Side-chain substitutions in a minibinder against a Pseudomonas HEPN domain protein

The target is a HEPN AbiU2-like domain-containing protein from Pseudomonas: MNVLNEMTGMTIRHLQLLEGSVAQFFVLTEQAEQGMGEEKGNALLAKAKRDTFGTTVKRLVAVKSLPEVISARFEALVKERNWLVHNSLDDNRKATADEGRFEVFILRLEAIVDEVKALMKEISVRAESFALSRGVLPEDIEAKTAETLKEWRS

The starting design is a 76-residue minibinder: MSEEEREELREAEEAIRRAEEIVREEFAKMEEEARRSGGGSSWLAWIFALALLLKLQWRLLWRFGRRRDIRRRRRR

In silico complex, binder last:
């Protein structure tokens, strides 16, 4: 049975989505320049995505673009991601042999997934506010969002 | 993790990849129109595209993780 391995893999994939989103958010809020076109924007995104999650979070905290409470949550999640990458294999083996450790391990993975989802929402809401402050119309975002989501409702 | 939860993450990941493609296509279209119009600013188009992508990524991930059972029941 590979339940713990599957859940670990799913947790890592959630973290990878957030890592990409945080890099996108940093480029949007800190590196976008008036007059910038697609080529330069894509180059900035590619460069930002080469950084580790920890590095990107440090850059984001350093520019103080997020409330301190949110920054602390990102920093804590970096530590959980490091635990997952470096230490979870040993904890996974122990959890297989011990029902109590199994529950603790599962709960920790679920907490990481929940936090990823919550932080994805936080930065998405802030990215939208940034776009609105720059002249993007809210109805344009909502219309395109609804149009795209229809593809996944049918 | 149940088989249904595994399937839902795959569906969310596919939806997010598709959303990335749609946003890229929309941005390229807006960029071409700005270029043809004599150099309107593509900066706002890029900001719109990236904000839209971030919103779609959140909405798709949250939707599959929170409302899966409701949607599956409705689709049956």
């Amino acid at each position: 049975m590979n339940v713990l391995n599957e859940m670990t893999g799913m947790t890592i994939r959630h973290l990878q989505l957030l890592e990409g989103s945080v890099a996108q958010f940093f480029v949007l809020t800190e590196q976008a320049e008036q007059g910038m076109g697609e080529e330069k924007g894509n180059a900035l995104l590619a460069k930002a995505k080469r950084d580790t999650f920890g590095t990107t979070v440090k850059r984001l905290v350093a520019v103080k673009s997020l409330p301190e409470v949110i920054s602390a949550r990102f920093e804590a999640l970096v530590k959980e991601r490091n635990w997952l990458v470096h230490n979870s294999l040993d904890d996974n083996r122990k959890a297989t042999a011990d029902e109590g450790r199994f529950e603790v391990f599962i709960l920790r993975l679920e907490a990481i997934v929940d936090e990823v989802k919550a932080l994805m929402k936080e930065i998405s809401v802030r990215a939208e506010s940034f776009a609105l402050s720059r002249g993007v119309l809210p109805e344009d975002i909502e219309a395109k969002t609804a149009e795209t989501l229809k593809e996944w409702r049918s | 993790m149940s088989e249904e939860e595994r399937e839902e993450l795959r569906e969310a990941e596919e939806a997010i990849r598709r959303a990335e493609e749609i946003v890229r296509e929309e941005f390229a279209k807006m960029e071409e129109e700005a270029r043809r119009s004599g150099g309107g600013s593509s900066w706002l188009a890029w900001i719109f595209a990236l904000a839209l992508l971030l919103k779609l990524q959140w909405r798709l991930l949250w939707r599959f993780g929170r409302r899966r059972d409701i949607r599956r029941r409705r689709r049956r």

The site is mostly helical. The binder's second helix lies among target residues including Leu17, Gln24, Leu28, Met120 and Ile141, while its first helix reaches Arg13, Glu38 and Trp152. All structures and binding outcomes here are computed, and none comes from an experiment. Each candidate is built from and compared with the reference, the best design so far.

The first candidate carries R59Y, replacing an arginine that rests against target Leu149. It is expected to be a weaker binder. Tyrosine keeps that contact but finds no further partner, so the rigid ring may offer no advantage over the flexible chain.

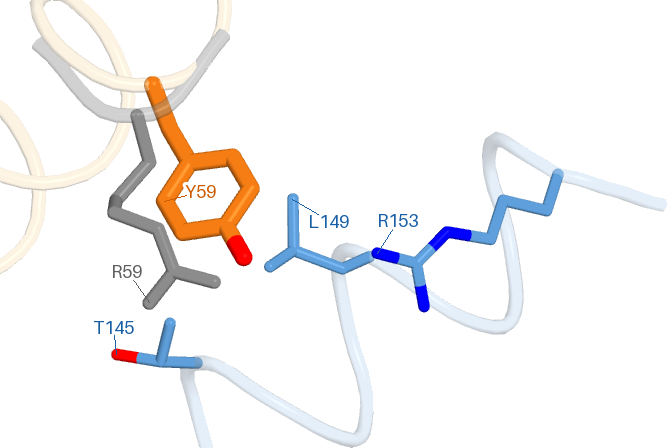
R59Y near target Thr145, Leu149 and Arg153, with the old side chain gray, the new one orange and target residues blue, as in all close-ups. The close-ups each come from a single predicted structure, whose polar contacts are dashed; the description keeps to bonds found in a majority of the models.

Next, A15F changes an alanine beside target Trp152, and F48H changes a ring lying against target Val136, Asp140 and Ile141. The calculation disfavors the pair. Phe15 still meets Trp152, while His48 loses Asp140. A smaller, more polar ring may suit the valine and isoleucine less well, though either substitution could be responsible.

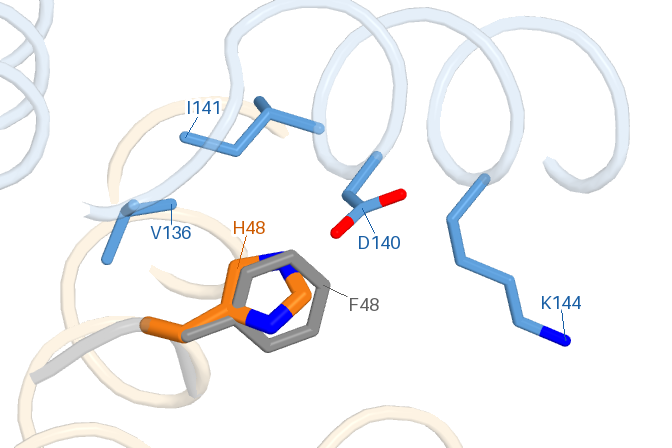
F48H with target Val136, Asp140, Ile141 and Lys144.

L56Y replaces a leucine touching target Thr145 and Thr148, and R63H replaces an arginine that only grazes target Leu149 and Arg153. This candidate is predicted to destabilize the complex severely. No reliable binding arrangement emerges, so its contacts cannot be read. Crowding by tyrosine is one untested possibility.

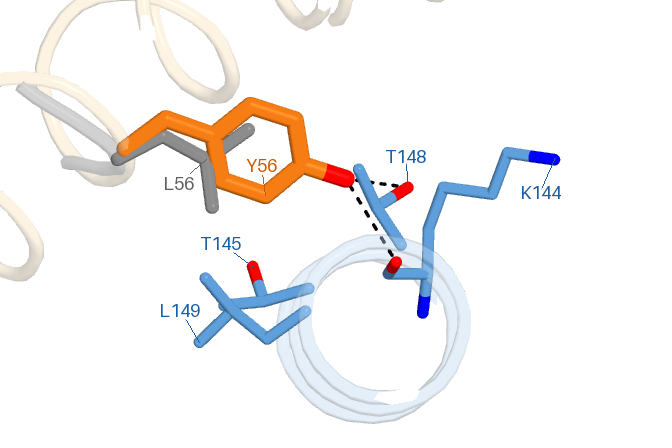
L56Y with target Lys144, Thr145, Thr148 and Leu149.

A15L revisits the alanine next to target Trp152, together with E31R at a glutamate on the fringe of target Glu38. A weaker binder is expected. Leu15 keeps the tryptophan contact and Arg31 forms a salt bridge with Glu38, but binder Leu54 loses its backbone hydrogen bond to target Ser124. Pairing opposite charges looks attractive, yet exposed charges are already well solvated and may gain little.

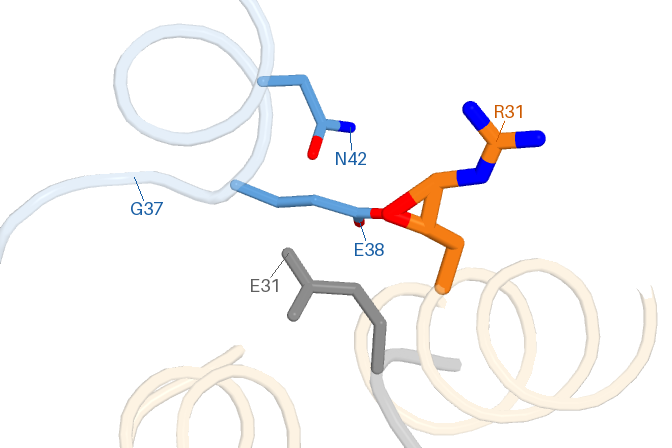
E31R with target Gly37, Glu38 and Asn42.

A51L enlarges an alanine that makes only glancing contact with target Ala127 and Ala131. The substitution is disfavored by the calculation. Leucine reaches target Ala127, Glu128 and Ile141, while binder Trp43 loses its hydrogen bond to target Glu33 and binder Leu44 leaves target Val136. The added bulk probably shifts the helix.

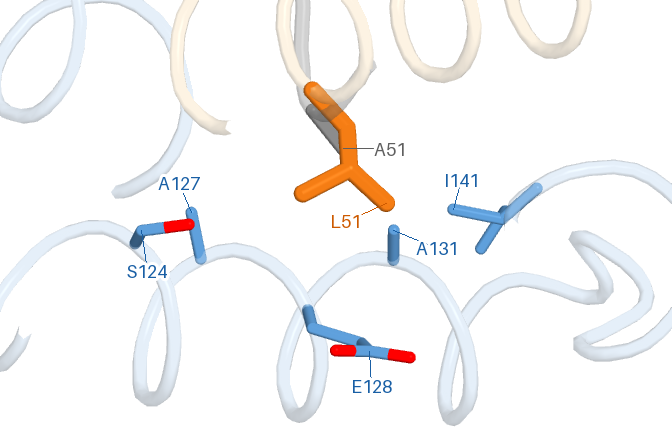
A51L with target Ser124, Ala127, Glu128, Ala131 and Ile141.

S42G alters a loop serine that brushes target Met36 and Gly37. It comes with L54Y, at a leucine nestled among target Ser21, Gln24, Phe25 and Ala127. Together they are predicted to destabilize the complex. Gly42 stays peripheral, while Tyr54 hydrogen-bonds to the target backbone at Ser21, Gln24 and Phe25. Binder Gln57 loses its bond to Gln24, however. Burying a hydroxyl or loosening the loop may cost more than the new bonds return.

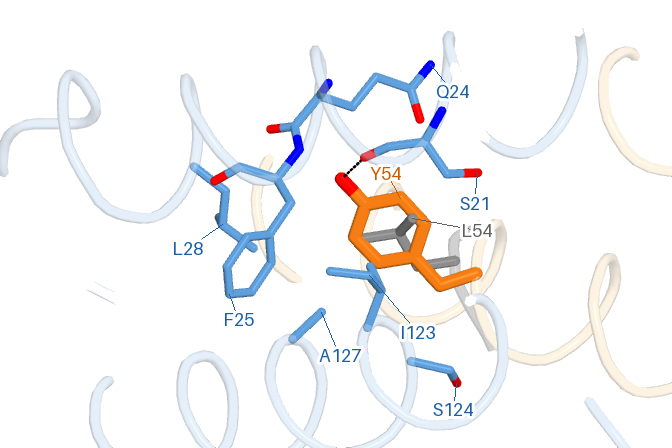
L54Y with target Ser21, Gln24, Phe25, Leu28, Ile123 and Ala127.

W46F changes a tryptophan set against target Val27, Met36, Gly41 and Leu45, and L61Y changes a leucine against target His14, Leu17, Lys117 and Met120. The candidate is expected to be a stronger binder and becomes the reference. Phe46 keeps the tryptophan's partners and adds target Ala32. Tyr61 keeps the leucine's, adds target Val116 and hydrogen-bonds to His14. The smaller ring may settle better into its hydrophobic patch, and tyrosine suits a mixed polar and nonpolar one, but their contributions cannot be separated.

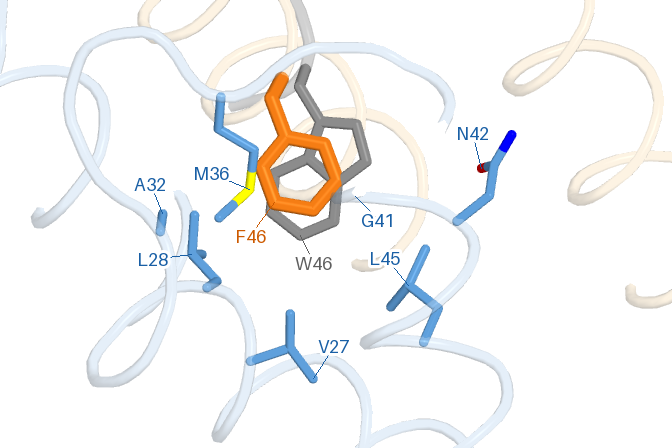
W46F with target Val27, Leu28, Ala32, Met36, Gly41 and Leu45.

Q57K replaces a glutamine that hydrogen-bonds to target Ser21 and Gln24. The calculation favors it, and Lys57 is carried forward. Lysine bonds to the same residues. Its charged amino group may be a better donor, but the contacts themselves do not explain the gain.

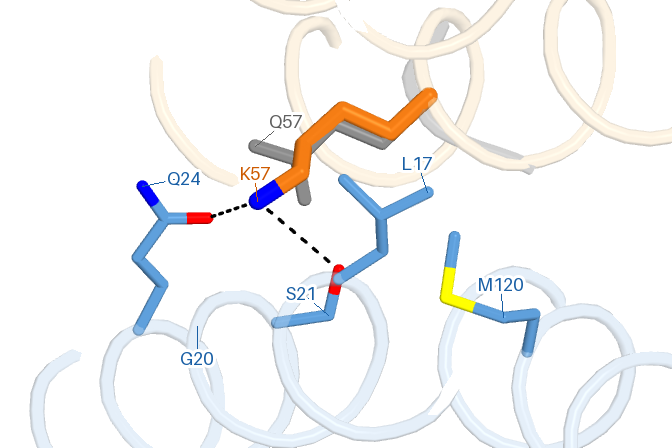
Q57K with target Leu17, Gly20, Ser21, Gln24 and Met120.

F27Y and E31R alter first-helix residues that both lean on target Glu38. This combination is predicted to destabilize the complex. Tyr27 retains the contact and Arg31 again forms a salt bridge, while binder Arg18 and Ile22 lose close contact with target Glu151 and Thr148, respectively. The local pairing may come at the expense of the helix's fit elsewhere.

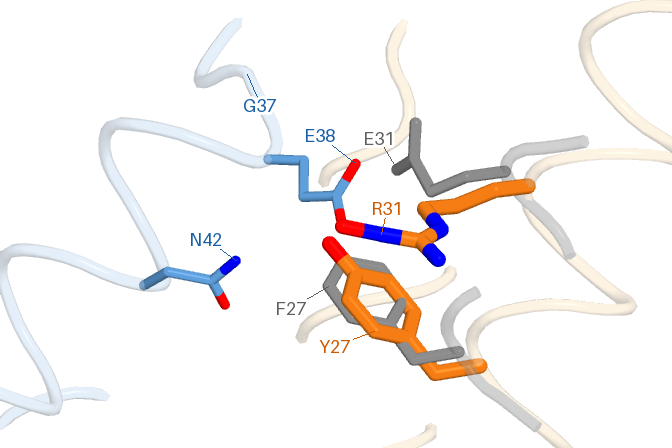
E31R and F27Y with target Gly37, Glu38 and Asn42.

L50A shortens a leucine touching target Leu28 and Leu45, while L52R puts a charge in place of one touching target Lys144 and Thr145. The result is expected to be a much weaker binder. Ala50 no longer reaches Leu45. Arg52 hydrogen-bonds to target Thr148 and the Lys144 backbone, but brings positive charge near that lysine. Lost hydrophobic contact and repulsion are both plausible causes.

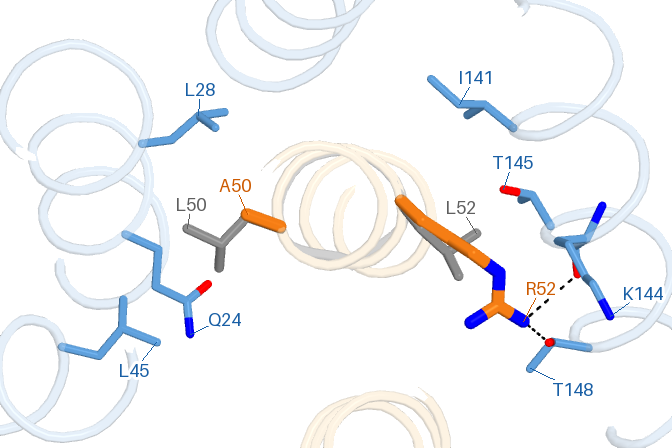
L52R and L50A with target Gln24, Leu28, Leu45, Lys144, Thr145 and Thr148.

K57L replaces the lysine bonded to target Ser21 and Gln24. Alongside it, R68E reverses the charge of an arginine that touches target Val113 and sits near target Lys117. The calculation strongly disfavors this candidate. Leu57 cannot make the hydrogen bonds and hardly meets the target, and Glu68 finds no lasting partner. Leaving Ser21 and Gln24 without their donor is a likely cost, although it is not isolated here.

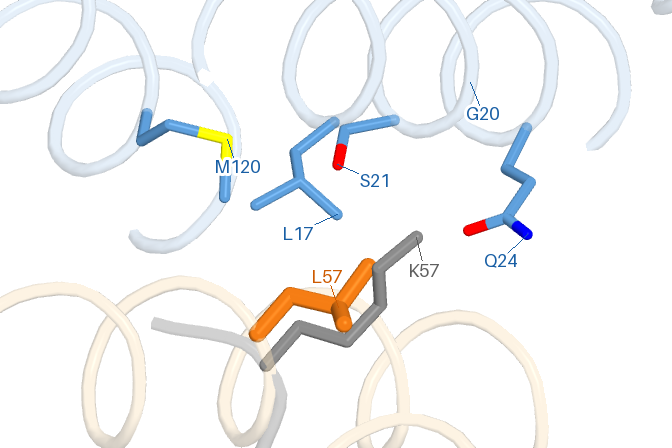
K57L with target Leu17, Gly20, Ser21, Gln24 and Met120.

Near the binder's N-terminus, R6E changes an arginine that pairs with target Glu6 and touches target Met10. L9I changes a leucine against target Met10, Arg13 and His14. Weaker binding is expected. The new glutamate pairs with Arg13 instead, and Ile9 keeps the leucine's partners. The swapped salt bridge may be a poor trade, or the β-branched isoleucine may sit less comfortably in the helix.

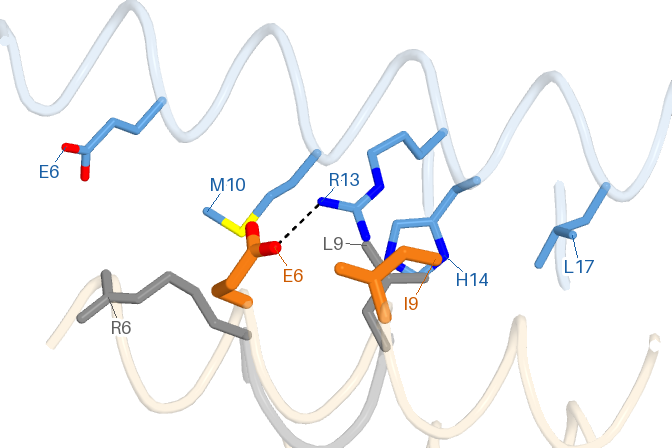
L9I and R6E with target Glu6, Met10, Arg13, His14 and Leu17.

L53Q changes a leucine just within reach of target Gln24, and K55L changes a lysine that forms salt bridges with target Glu128 and Glu142. A large destabilization of the complex is predicted. Gln53 gains a hydrogen bond to Gln24, while binder Lys57 loses its bond to target Ser21. Leu55 touches Glu128 without balancing its charge. The lost salt bridges seem the likeliest cause, though Gln53 may contribute.

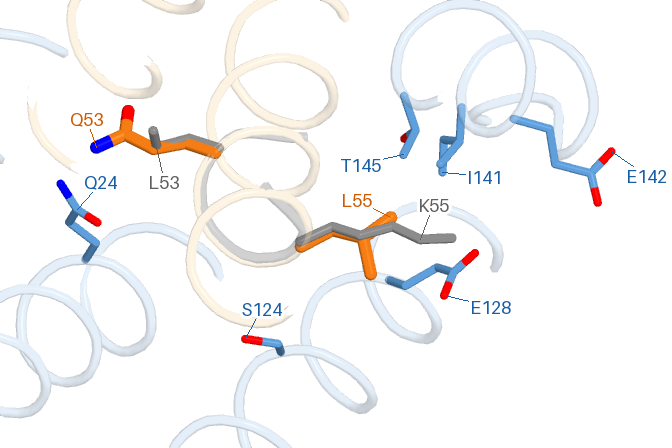
K55L and L53Q with target Gln24, Ser124, Glu128, Ile141, Glu142 and Thr145.

E31S shortens the glutamate beside target Glu38. W43Y replaces a tryptophan that lies along target Ala32, Glu33, Gln34 and Arg134 and bonds to the Glu33 backbone. The pair is predicted to stabilize the complex and becomes the reference. Ser31 still touches Glu38, which now forms a salt bridge with binder Arg35. Tyr43 gives up Arg134 and the hydrogen bond, but binder Ser41 gains a bond to the backbone of target Met36. Removing a like charge and letting the loop settle could both help.

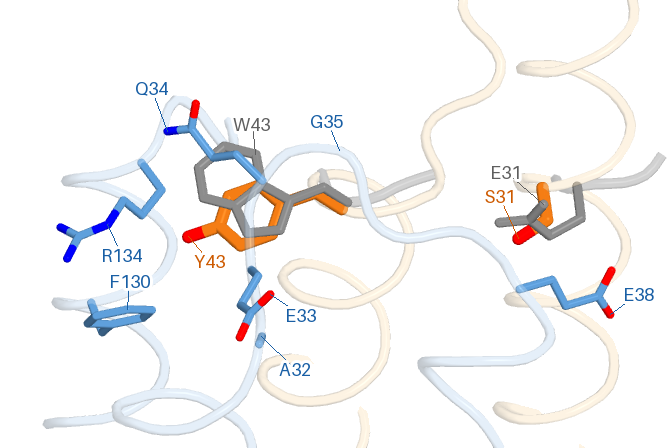
W43Y and E31S with target Ala32, Glu33, Gln34, Gly35, Glu38 and Arg134.

F27L replaces a ring against target Glu38 and Gly41, and L50M replaces a leucine among target Gln24, Val27, Leu28 and Leu45. The calculation shows essentially no preference, so the reference stays. Leu27 keeps Glu38, and Met50 keeps both target leucines. Preserving these hydrophobic contacts may be enough, unless opposing effects cancel.

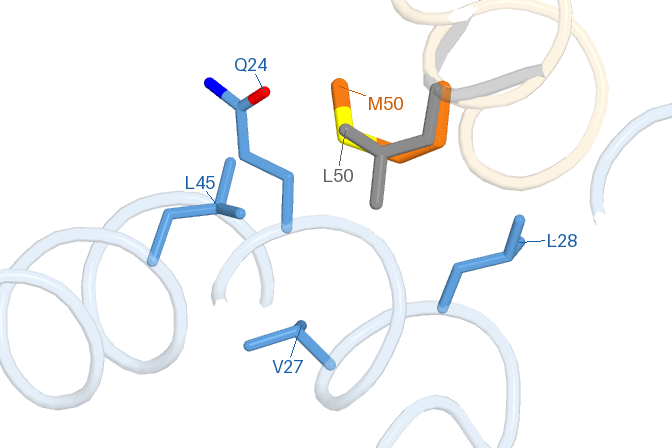
L50M with target Gln24, Val27, Leu28 and Leu45.

S31K lengthens the serine that touches target Glu38. This candidate is expected to be a far weaker binder. Lys31 forms a salt bridge with Glu38, but binder Arg35 loses its own, and binder Ile22 leaves target Thr148. As with arginine at this position, a long cation appears to secure the local pairing while disturbing other contacts of the first helix.

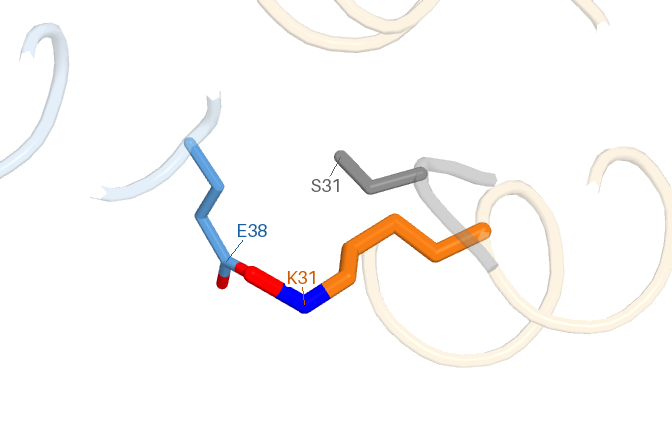
S31K with target Glu38.

The best design overall carries E31S, W43Y, W46F, Q57K and L61Y. It is expected to be a much stronger binder than the start, and its interface is modelled with confidence.

Its sequence is: MSEEEREELREAEEAIRRAEEIVREEFAKMSEEARRSGGGSSYLAFIFALALLLKLKWRLYWRFGRRRDIRRRRRR

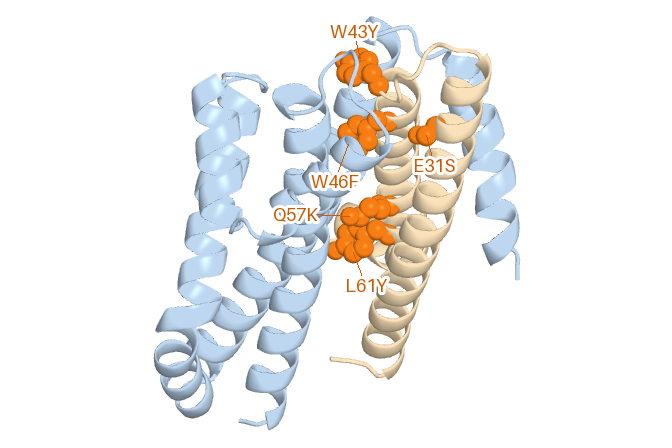
The final complex, with the target pale blue, the binder pale orange and the side chains that differ from the start as orange spheres.

For this target, the predictions favor a largely hydrophobic second helix with well-placed polar groups. Binder Phe46 and Leu50 cover the patch around target Val27, Leu28 and Leu45, Phe48 meets target Val136 and Ile141, and leucines at 52, 54 and 56 fill out the interface. Position 57 suits a hydrogen-bond donor for target Ser21 and Gln24, preferably lysine. Lys55 balances target Glu128, and Tyr61 offers both a ring and a hydroxyl near target His14. Around target residues 32 to 38, the favored combination is Tyr43 with a small, neutral Ser31, leaving Glu38 to binder Arg35.

The predictions argue most directly against lysine at binder position 31, leucine at 51 and tyrosine at 59. Paired substitutions also suggest avoiding larger residues at 15, 54 and 56, alanine at 50, a positive charge at 31 or 52, and nonpolar replacements for Lys55 or Lys57. A new salt bridge or hydrogen bond is favored only when the rest of the interface can accommodate it.